# Mutational analysis of a minibinder against an Escherichia ImpA family protein

The target was an ImpA family N-terminal domain-containing protein from the type VI secretion system of Escherichia, possibly represented here by a single domain. Its site was largely helical, with adjoining loops, and mixed aromatic, aliphatic, polar and basic side chains.

Target sequence: MDKKFILDLTVNTTDPKNNKEFLWLSYSINNLSSVKYEKSYWMTLEKRCLSLFSENGYDLQTGAWFCLISSHLHSWEGLAIASWKFADSFVKQKKCWPPSTATQMRANILIWYIKNVIPAIQTLPDDEKTYSSLTLLEDALILLTELEYNLFSDKCFIISNMLAELRRQNNDGAEISDSEQHASATPDTKNIKPVSKVLSQDVNVNDIPVKNNNA

Starting 64-residue minibinder: MDFFDDELYFSDFTLDELYEKLVEALDDLSPEQKKKLYKEYLKIKGKGGSIKDLFSFNFDFADQ

Modelled complex:
Amino acid sequence: MDKKFILDLTVNTTDPKNNKEFLWLSYSINNLSSVKYEKSYWMTLEKRCLSLFSENGYDLQTGAWFCLISSHLHSWEGLAIASWKFADSFVKQKKCWPPSTATQMRANILIWYIKNVIPAIQTLPDDEKTYSSLTLLEDALILLTELEYNLFSDKCFIISNMLAELRRQNNDGAEISDSEQHASATPDTKNIKPVSKVLSQDVNVNDIPVKNNNA
Amino acid sequence: MDFFDDELYFSDFTLDELYEKLVEALDDLSPEQKKKLYKEYLKIKGKGGSIKDLFSFNFDFADQ
């Protein structure tokens, strides 16, 4: 996977619906569950995405598809690079097709990412994680968590929960365990702010986290 | 896979326009698969179907 090529892609500000690669991808993604899961088919999906990006520039719908494809072919590194480009373009490039004024199209693309890419992260092998890929993915999920909140408020925490899980795993042996979150986040902690640090500090503050950084 | 909203993206196309573009775009179809797509297009057109019906057509193992 060519990281520099992906990250340096110019955004597409036009509707790609007449592009043959976009049509091929649209059909193929819509029927993905009924095709063989051979590596060569996934490589064809990737090639079609890269061809479309080279011809027309980066659009958010193809970008979302590319996140899934890259996770399948390139594990954590591919997922991280693709997700960063997706999140950065979604947040910072108002004219990246579909433009930010096309609110329903953008919302549907984020929902597609939530429903397809996030579950695929959970299937990736732990021994292929790298510090650089997890850091980049975390940066992407930070941006996407804000978008998830804007769309769903208190009804969907799928991206935010994945981000929290990755942060727990990315702590170098001094991981913040569920028990630390639990120490403050028992059901009683509802009156505590959602500030993850359970800032309701009146209690057990001193008992926290002997685990963090103790090595 | 969850729903891709082809009606939202391709609503400007008629069924005939979408069929023509899709046949050209799906350049990896066999001659038999192309015939099957054409037959399905005619079936959808004859019953007044939509572009969603064409996108949902699946070339499974079974040739119909």

Each mutant was compared with the best design so far, termed the parent sequence. All structures and outcomes came from computational prediction, and real binding may differ.

## 1. D12Y/A25E

Binder D12 formed a salt bridge with target K17, while binder A25 lay against target K20 and L23. The double mutant underperformed badly in silico and could not be placed with confidence. Tyrosine cannot form the salt bridge, and glutamate may have been too large or polar beside the target's leucine, so either mutation could have been responsible.

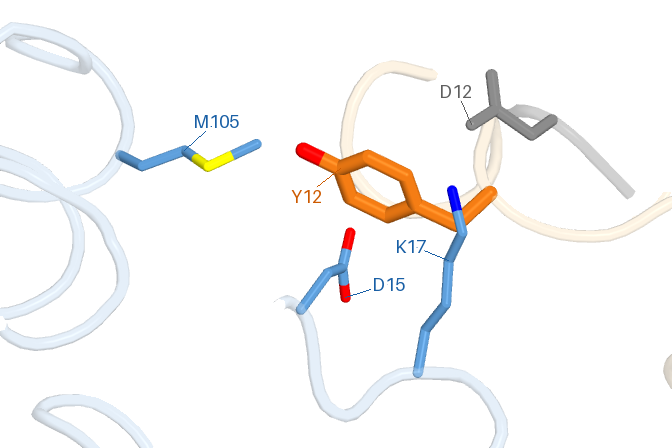
D12Y overlaid on the parent pose near target D15, K17 and M105, with the old side chain gray, the new one orange and target residues blue. Dashes in these pictures mark polar contacts in a single prediction; a bond that most other predictions lack is treated as absent in the text.

## 2. A25V/S56H

This mutant changed binder A25 along with S56, which only grazed target N30 and N31. A large loss was predicted. V25 kept alanine's partners and added target W24, and H56 rested on target N30. Elsewhere, binder K21 traded its hydrogen bond to target N18 for packing on L23, and binder F13 and D28 lost packing contacts. The added bulk may have disturbed the surrounding fit.

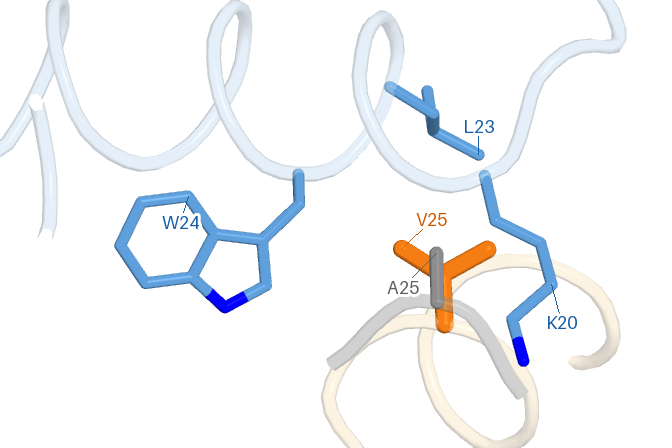
A25V beside target K20, L23 and W24.

## 3. L22N/L26Y

Both binder leucines touched target Y27, and L26 also met target W24. Replacing them was predicted to diminish binding sharply, and no reliable pose emerged. Leucine offers a nonpolar surface to aromatic rings, which polar asparagine and bulkier tyrosine may have failed to reproduce.

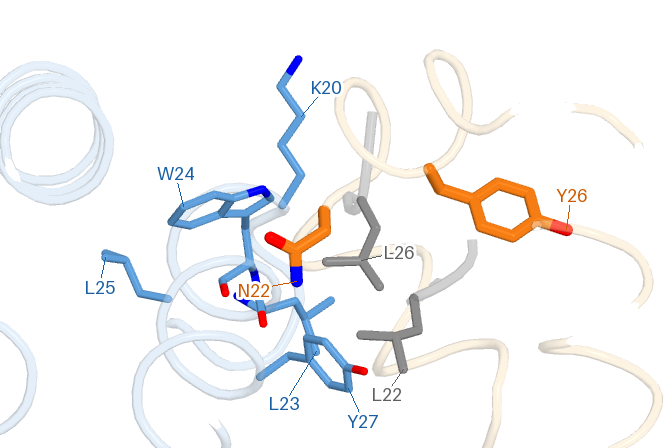
L22N and L26Y overlaid on the parent pose, with target K20, L23, W24, L25 and Y27.

## 4. D2N/F57P

Binder D2 and F57 made backbone hydrogen bonds to target N116 and Y27, respectively. The pair of mutations was expected to hurt. N2 bonded instead to the backbone of target N30, P57 held no stable contact, and binder N58 lost its hydrogen bond to target S34. Proline lacks an amide hydrogen and restricts the backbone, which may have unsettled this loop.

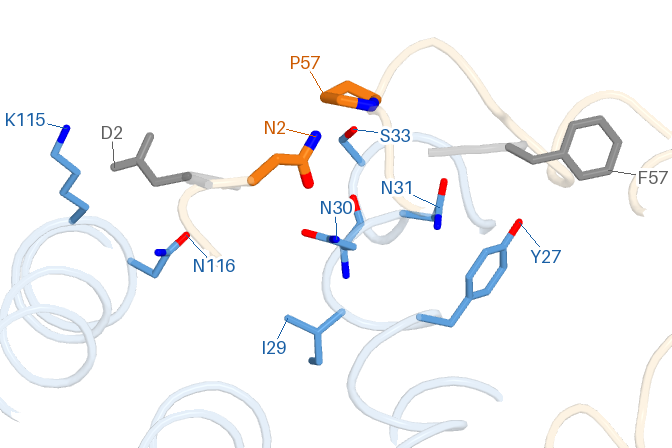
D2N and F57P with target Y27, I29, N30, N31, S33, K115 and N116.

## 5. A25K/F55L

Binder A25 sat against target K20 and L23, while binder F55 covered target S26 and Y27 and made backbone hydrogen bonds to N30 and N31. The predicted loss was large, with no dependable pose. Lysine could have crowded or repelled target K20, and leucine removed a ring from beside target Y27.

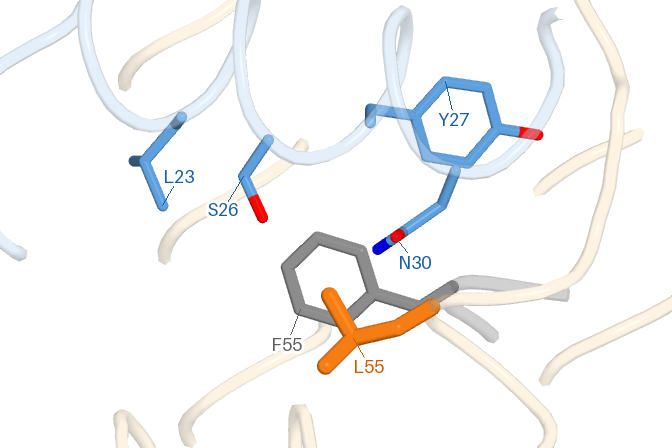
F55L near target L23, S26, Y27 and N30.

## 6. D27N/F61Q

Binder D27 formed a salt bridge with target R48, whereas binder F61 had no persistent target contact. This mutant underperformed by a wide margin in silico. N27 still hydrogen-bonded to the arginine, and Q61 remained off the interface. Because asparagine resembles aspartate but is neutral, the lost charge was the likelier cause, although an indirect effect of F61Q could not be excluded.

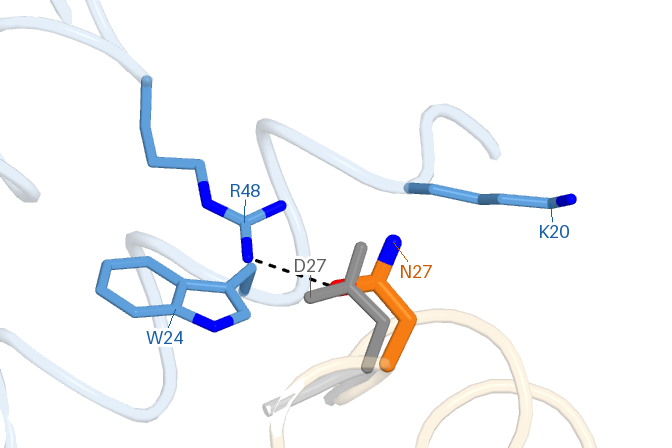
D27N with target K20, W24 and R48.

## 7. A25M/L26E

These adjacent binder residues together spanned target K20, L23, W24 and Y27. Mutating them was expected to hurt severely, and the placement of the binder became uncertain. Methionine may have needed more room than was available, while glutamate brought a charge to a position that had rested on aromatic rings.

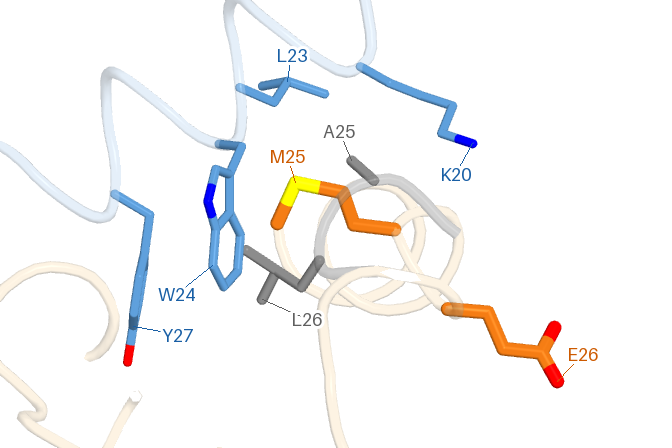
A25M and L26E beside target K20, L23, W24 and Y27.

## 8. Y9K/K21Q

Binder Y9 touched target F22, Q61, W97 and M105 and hydrogen-bonded to Q61, while binder K21 bonded to target N18. Predicted binding fell steeply, and no trustworthy pose was obtained. A charged lysine was probably ill suited to the mostly hydrophobic surroundings of position 9, though K21Q may have contributed.

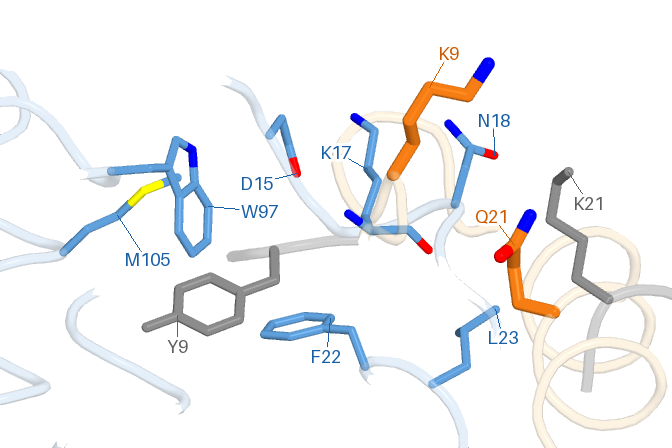
Y9K and K21Q overlaid on the parent pose, with target D15, K17, N18, F22, L23, W97 and M105.

## 9. Y9V/S30T

Binder Y9, seated among target F22, Q61, W97 and M105, was changed together with binder S30, which made no lasting target contact. The result was a predicted gain, and this mutant became the parent sequence. V9 touched only target F22 and W97, and T30 stayed clear of the target. However, binder D5 gained a hydrogen bond to target N108, and binder L8 reached target Q104. A smaller hydrophobic residue may have let these neighbors settle closer, although its effect was not separated from that of S30T.

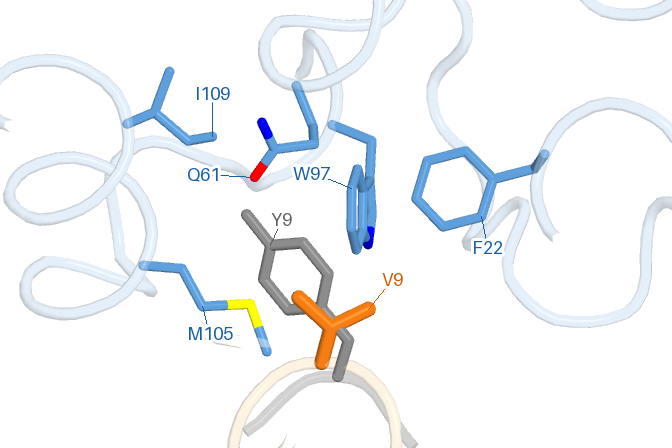
Y9V with target F22, Q61, W97, M105 and I109.

## 10. L26F/D27T

In the new parent sequence, L26 still lay on target W24 and Y27, and D27 still paired with target R48. Changing both produced a large predicted loss and left the pose unresolved. Threonine gave up the negative charge, as asparagine had, and phenylalanine may have fitted poorly between the target's rings.

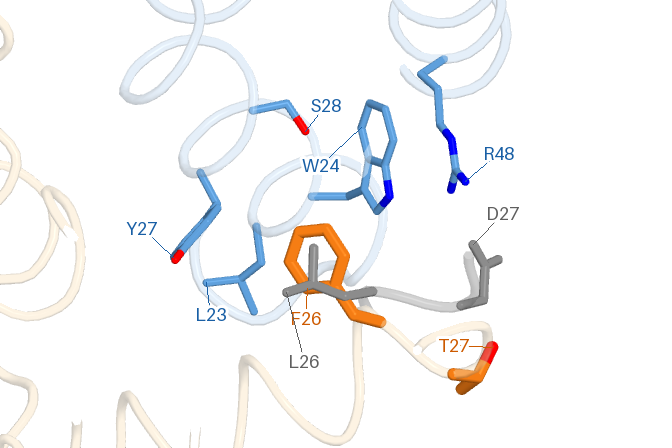
L26F and D27T near target L23, W24, Y27, S28 and R48.

## 11. D5L/L26V

Binder D5 touched and hydrogen-bonded to target N108, and binder L26 contacted target W24 and Y27. The mutant fell far behind its parent in silico. V26 retained both aromatic partners, but L5 made a backbone hydrogen bond to target N30 instead, and binder F4 came away from target S26, Q61 and W65. This suggested that losing the aspartate had rearranged the N-terminal loop, without ruling out a cost from the shorter valine.

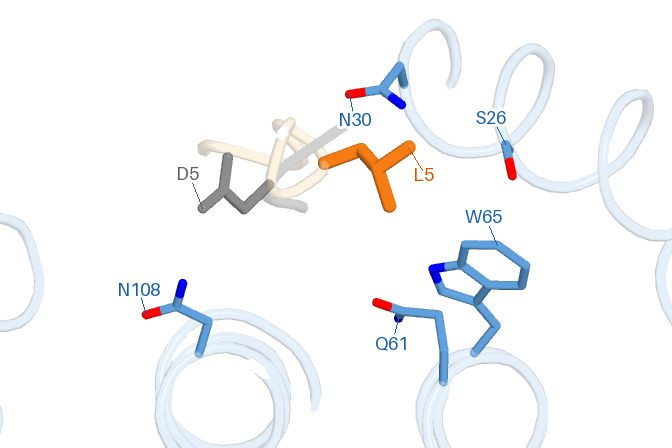
D5L with target S26, N30, Q61, W65 and N108.

## 12. F4L/K21R

Binder F4 nestled against target S26, N30, Q61 and W65, and binder K21 hydrogen-bonded to target N18. The mutations were predicted to diminish binding greatly. R21 preserved its bond, whereas L4 made no sustained contact. Binder V9 gained a backbone hydrogen bond to target K17, and binder F13 left target N18. The loss of the broad phenylalanine ring offered the more plausible explanation.

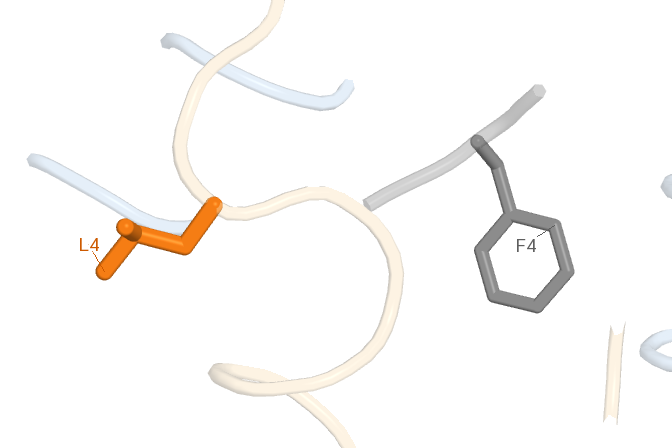
F4L with the parent binder overlaid on the mutant pose, and no target residue near enough to be drawn.

## 13. F55H/D60E

Binder F55 rested on target S26 and Y27, with a backbone hydrogen bond to N31, while binder D60 only brushed target K36. This mutant outperformed the parent sequence in silico and replaced it, carrying Y9V/S30T forward. H55 kept the earlier contacts, added a hydrogen bond to target S26 and touched N30. E60 met target S33, and binder N58 settled against target N31. Histidine's polar ring probably suited this mixed aromatic and polar surface, but the longer glutamate may also have helped.

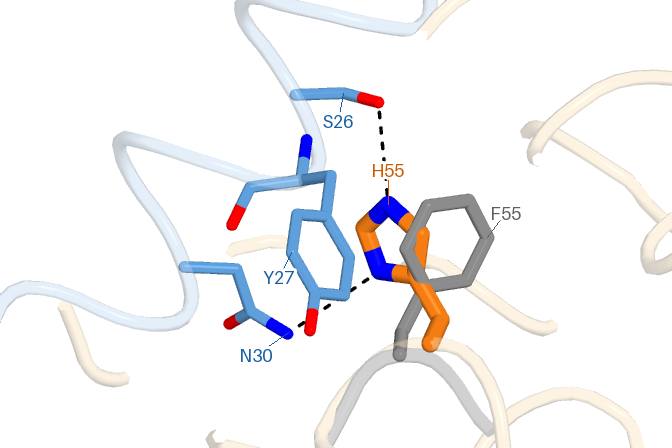
F55H beside target S26, Y27 and N30.

## 14. D2N/N58S

Binder D2 now made only glancing contact with target W112 and N116, and binder N58 lay against target N31. A large loss was predicted, and the binder could not be positioned reliably. Serine may have been too short to reach the target, and D2N removed a negative charge, but such modest contacts did not readily explain the size of the effect.

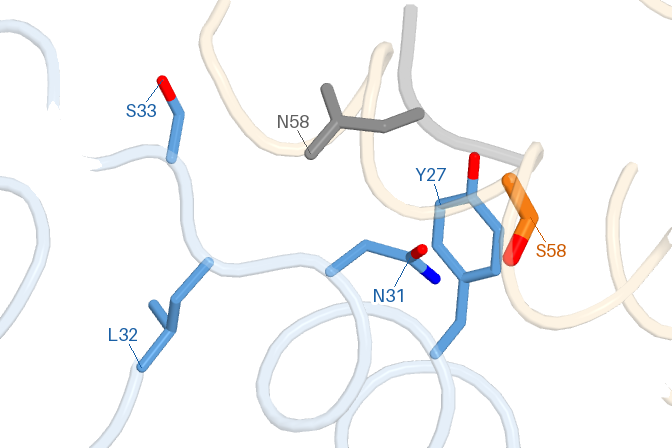
N58S overlaid on the parent pose, with target Y27, N31, L32 and S33.

## 15. F3Y/V9Y

Binder F3 touched target K115, and binder V9 touched target F22. Placing tyrosine at both positions was expected to hurt. Y3 extended to target N108 and I111, and Y9 recovered its original contacts, yet the bond from binder D5 to target N108 disappeared, as did a salt bridge from binder E24 to target K20. Together with mutant 9, this suggested that tyrosine at position 9 might obstruct the D5 bond, although Y3 could also have interfered.

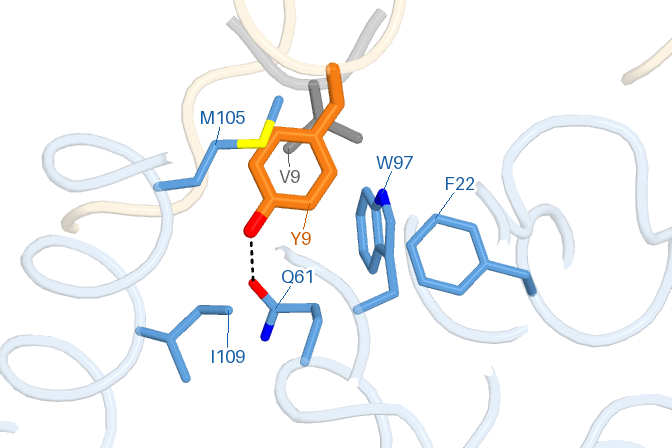
V9Y with target F22, Q61, W97, M105 and I109.

## 16. S56F/F57Y

Binder S56 skimmed target N30 and N31, and binder F57 made a backbone hydrogen bond to target Y27. The mutant underperformed markedly in silico, and its pose shifted. F56 lay on target S26 and N30, with a backbone bond to the latter, while Y57 scarcely reached target W112. Binder M1 and V9 found new contacts, but binder F4 lost target S26, Q61 and W65. The new ring at position 56 may have competed for the surface that F4 had occupied.

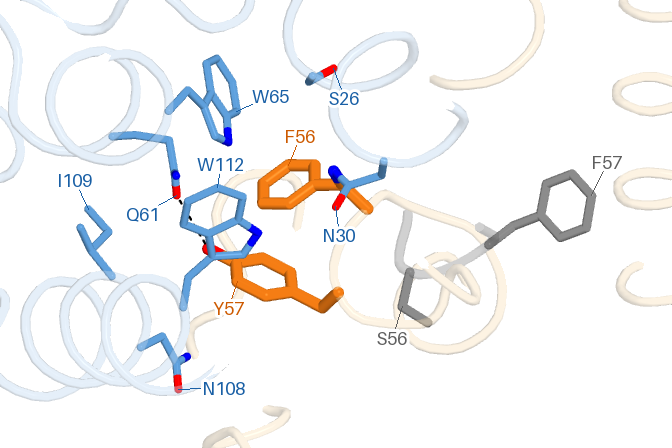
S56F and F57Y with the parent binder overlaid on the mutant pose, near target S26, N30, Q61, W65, N108, I109 and W112.

## What the predictions favored at this site

Mutant 13 was the best design overall. It differed from the start by Y9V/S30T/F55H/D60E, outperformed it in silico and had a confidently predicted interface.

Final sequence: MDFFDDELVFSDFTLDELYEKLVEALDDLTPEQKKKLYKEYLKIKGKGGSIKDLHSFNFEFADQ

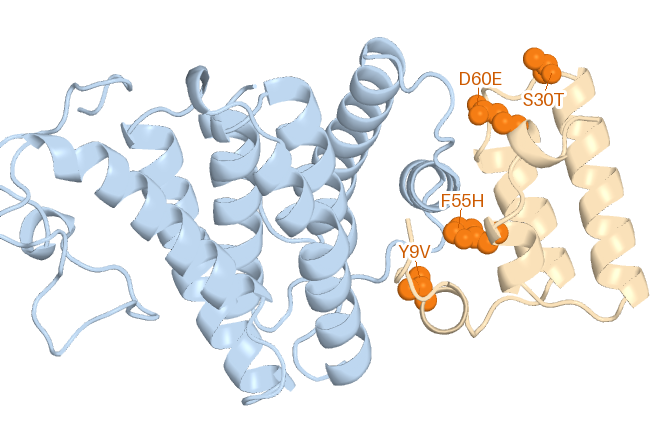
The final complex, with the target pale blue, the binder pale orange and side chains differing from the start as orange spheres.

Because mutations were always paired, the preferences at single positions remained inferences. For nonpolar packing, the predictions favored phenylalanine at binder position 4 against target S26, Q61 and W65, a compact hydrophobe at 9 against target F22, alanine at 25 beside target L23, and leucine at 26 on target W24 and Y27. Binder F10, never mutated, also lay against target K17, F22, L23 and S26.

Among polar contacts, they favored acidic residues at binder positions 12 and 27, facing target K17 and R48, and aspartate at 5 to hydrogen-bond with target N108. A polar ring at binder position 55 appeared to suit target S26 and Y27, accompanied by glutamate at 60 near target S33.

The changes to avoid, on these predictions, were enlarging binder A25 or S56, replacing L26, removing the charge of D2, D12 or D27, and placing lysine at 9 or proline at 57. Above all, new contacts did not appear to compensate for displacing binder F4, whose loss from the interface always accompanied a large predicted decline.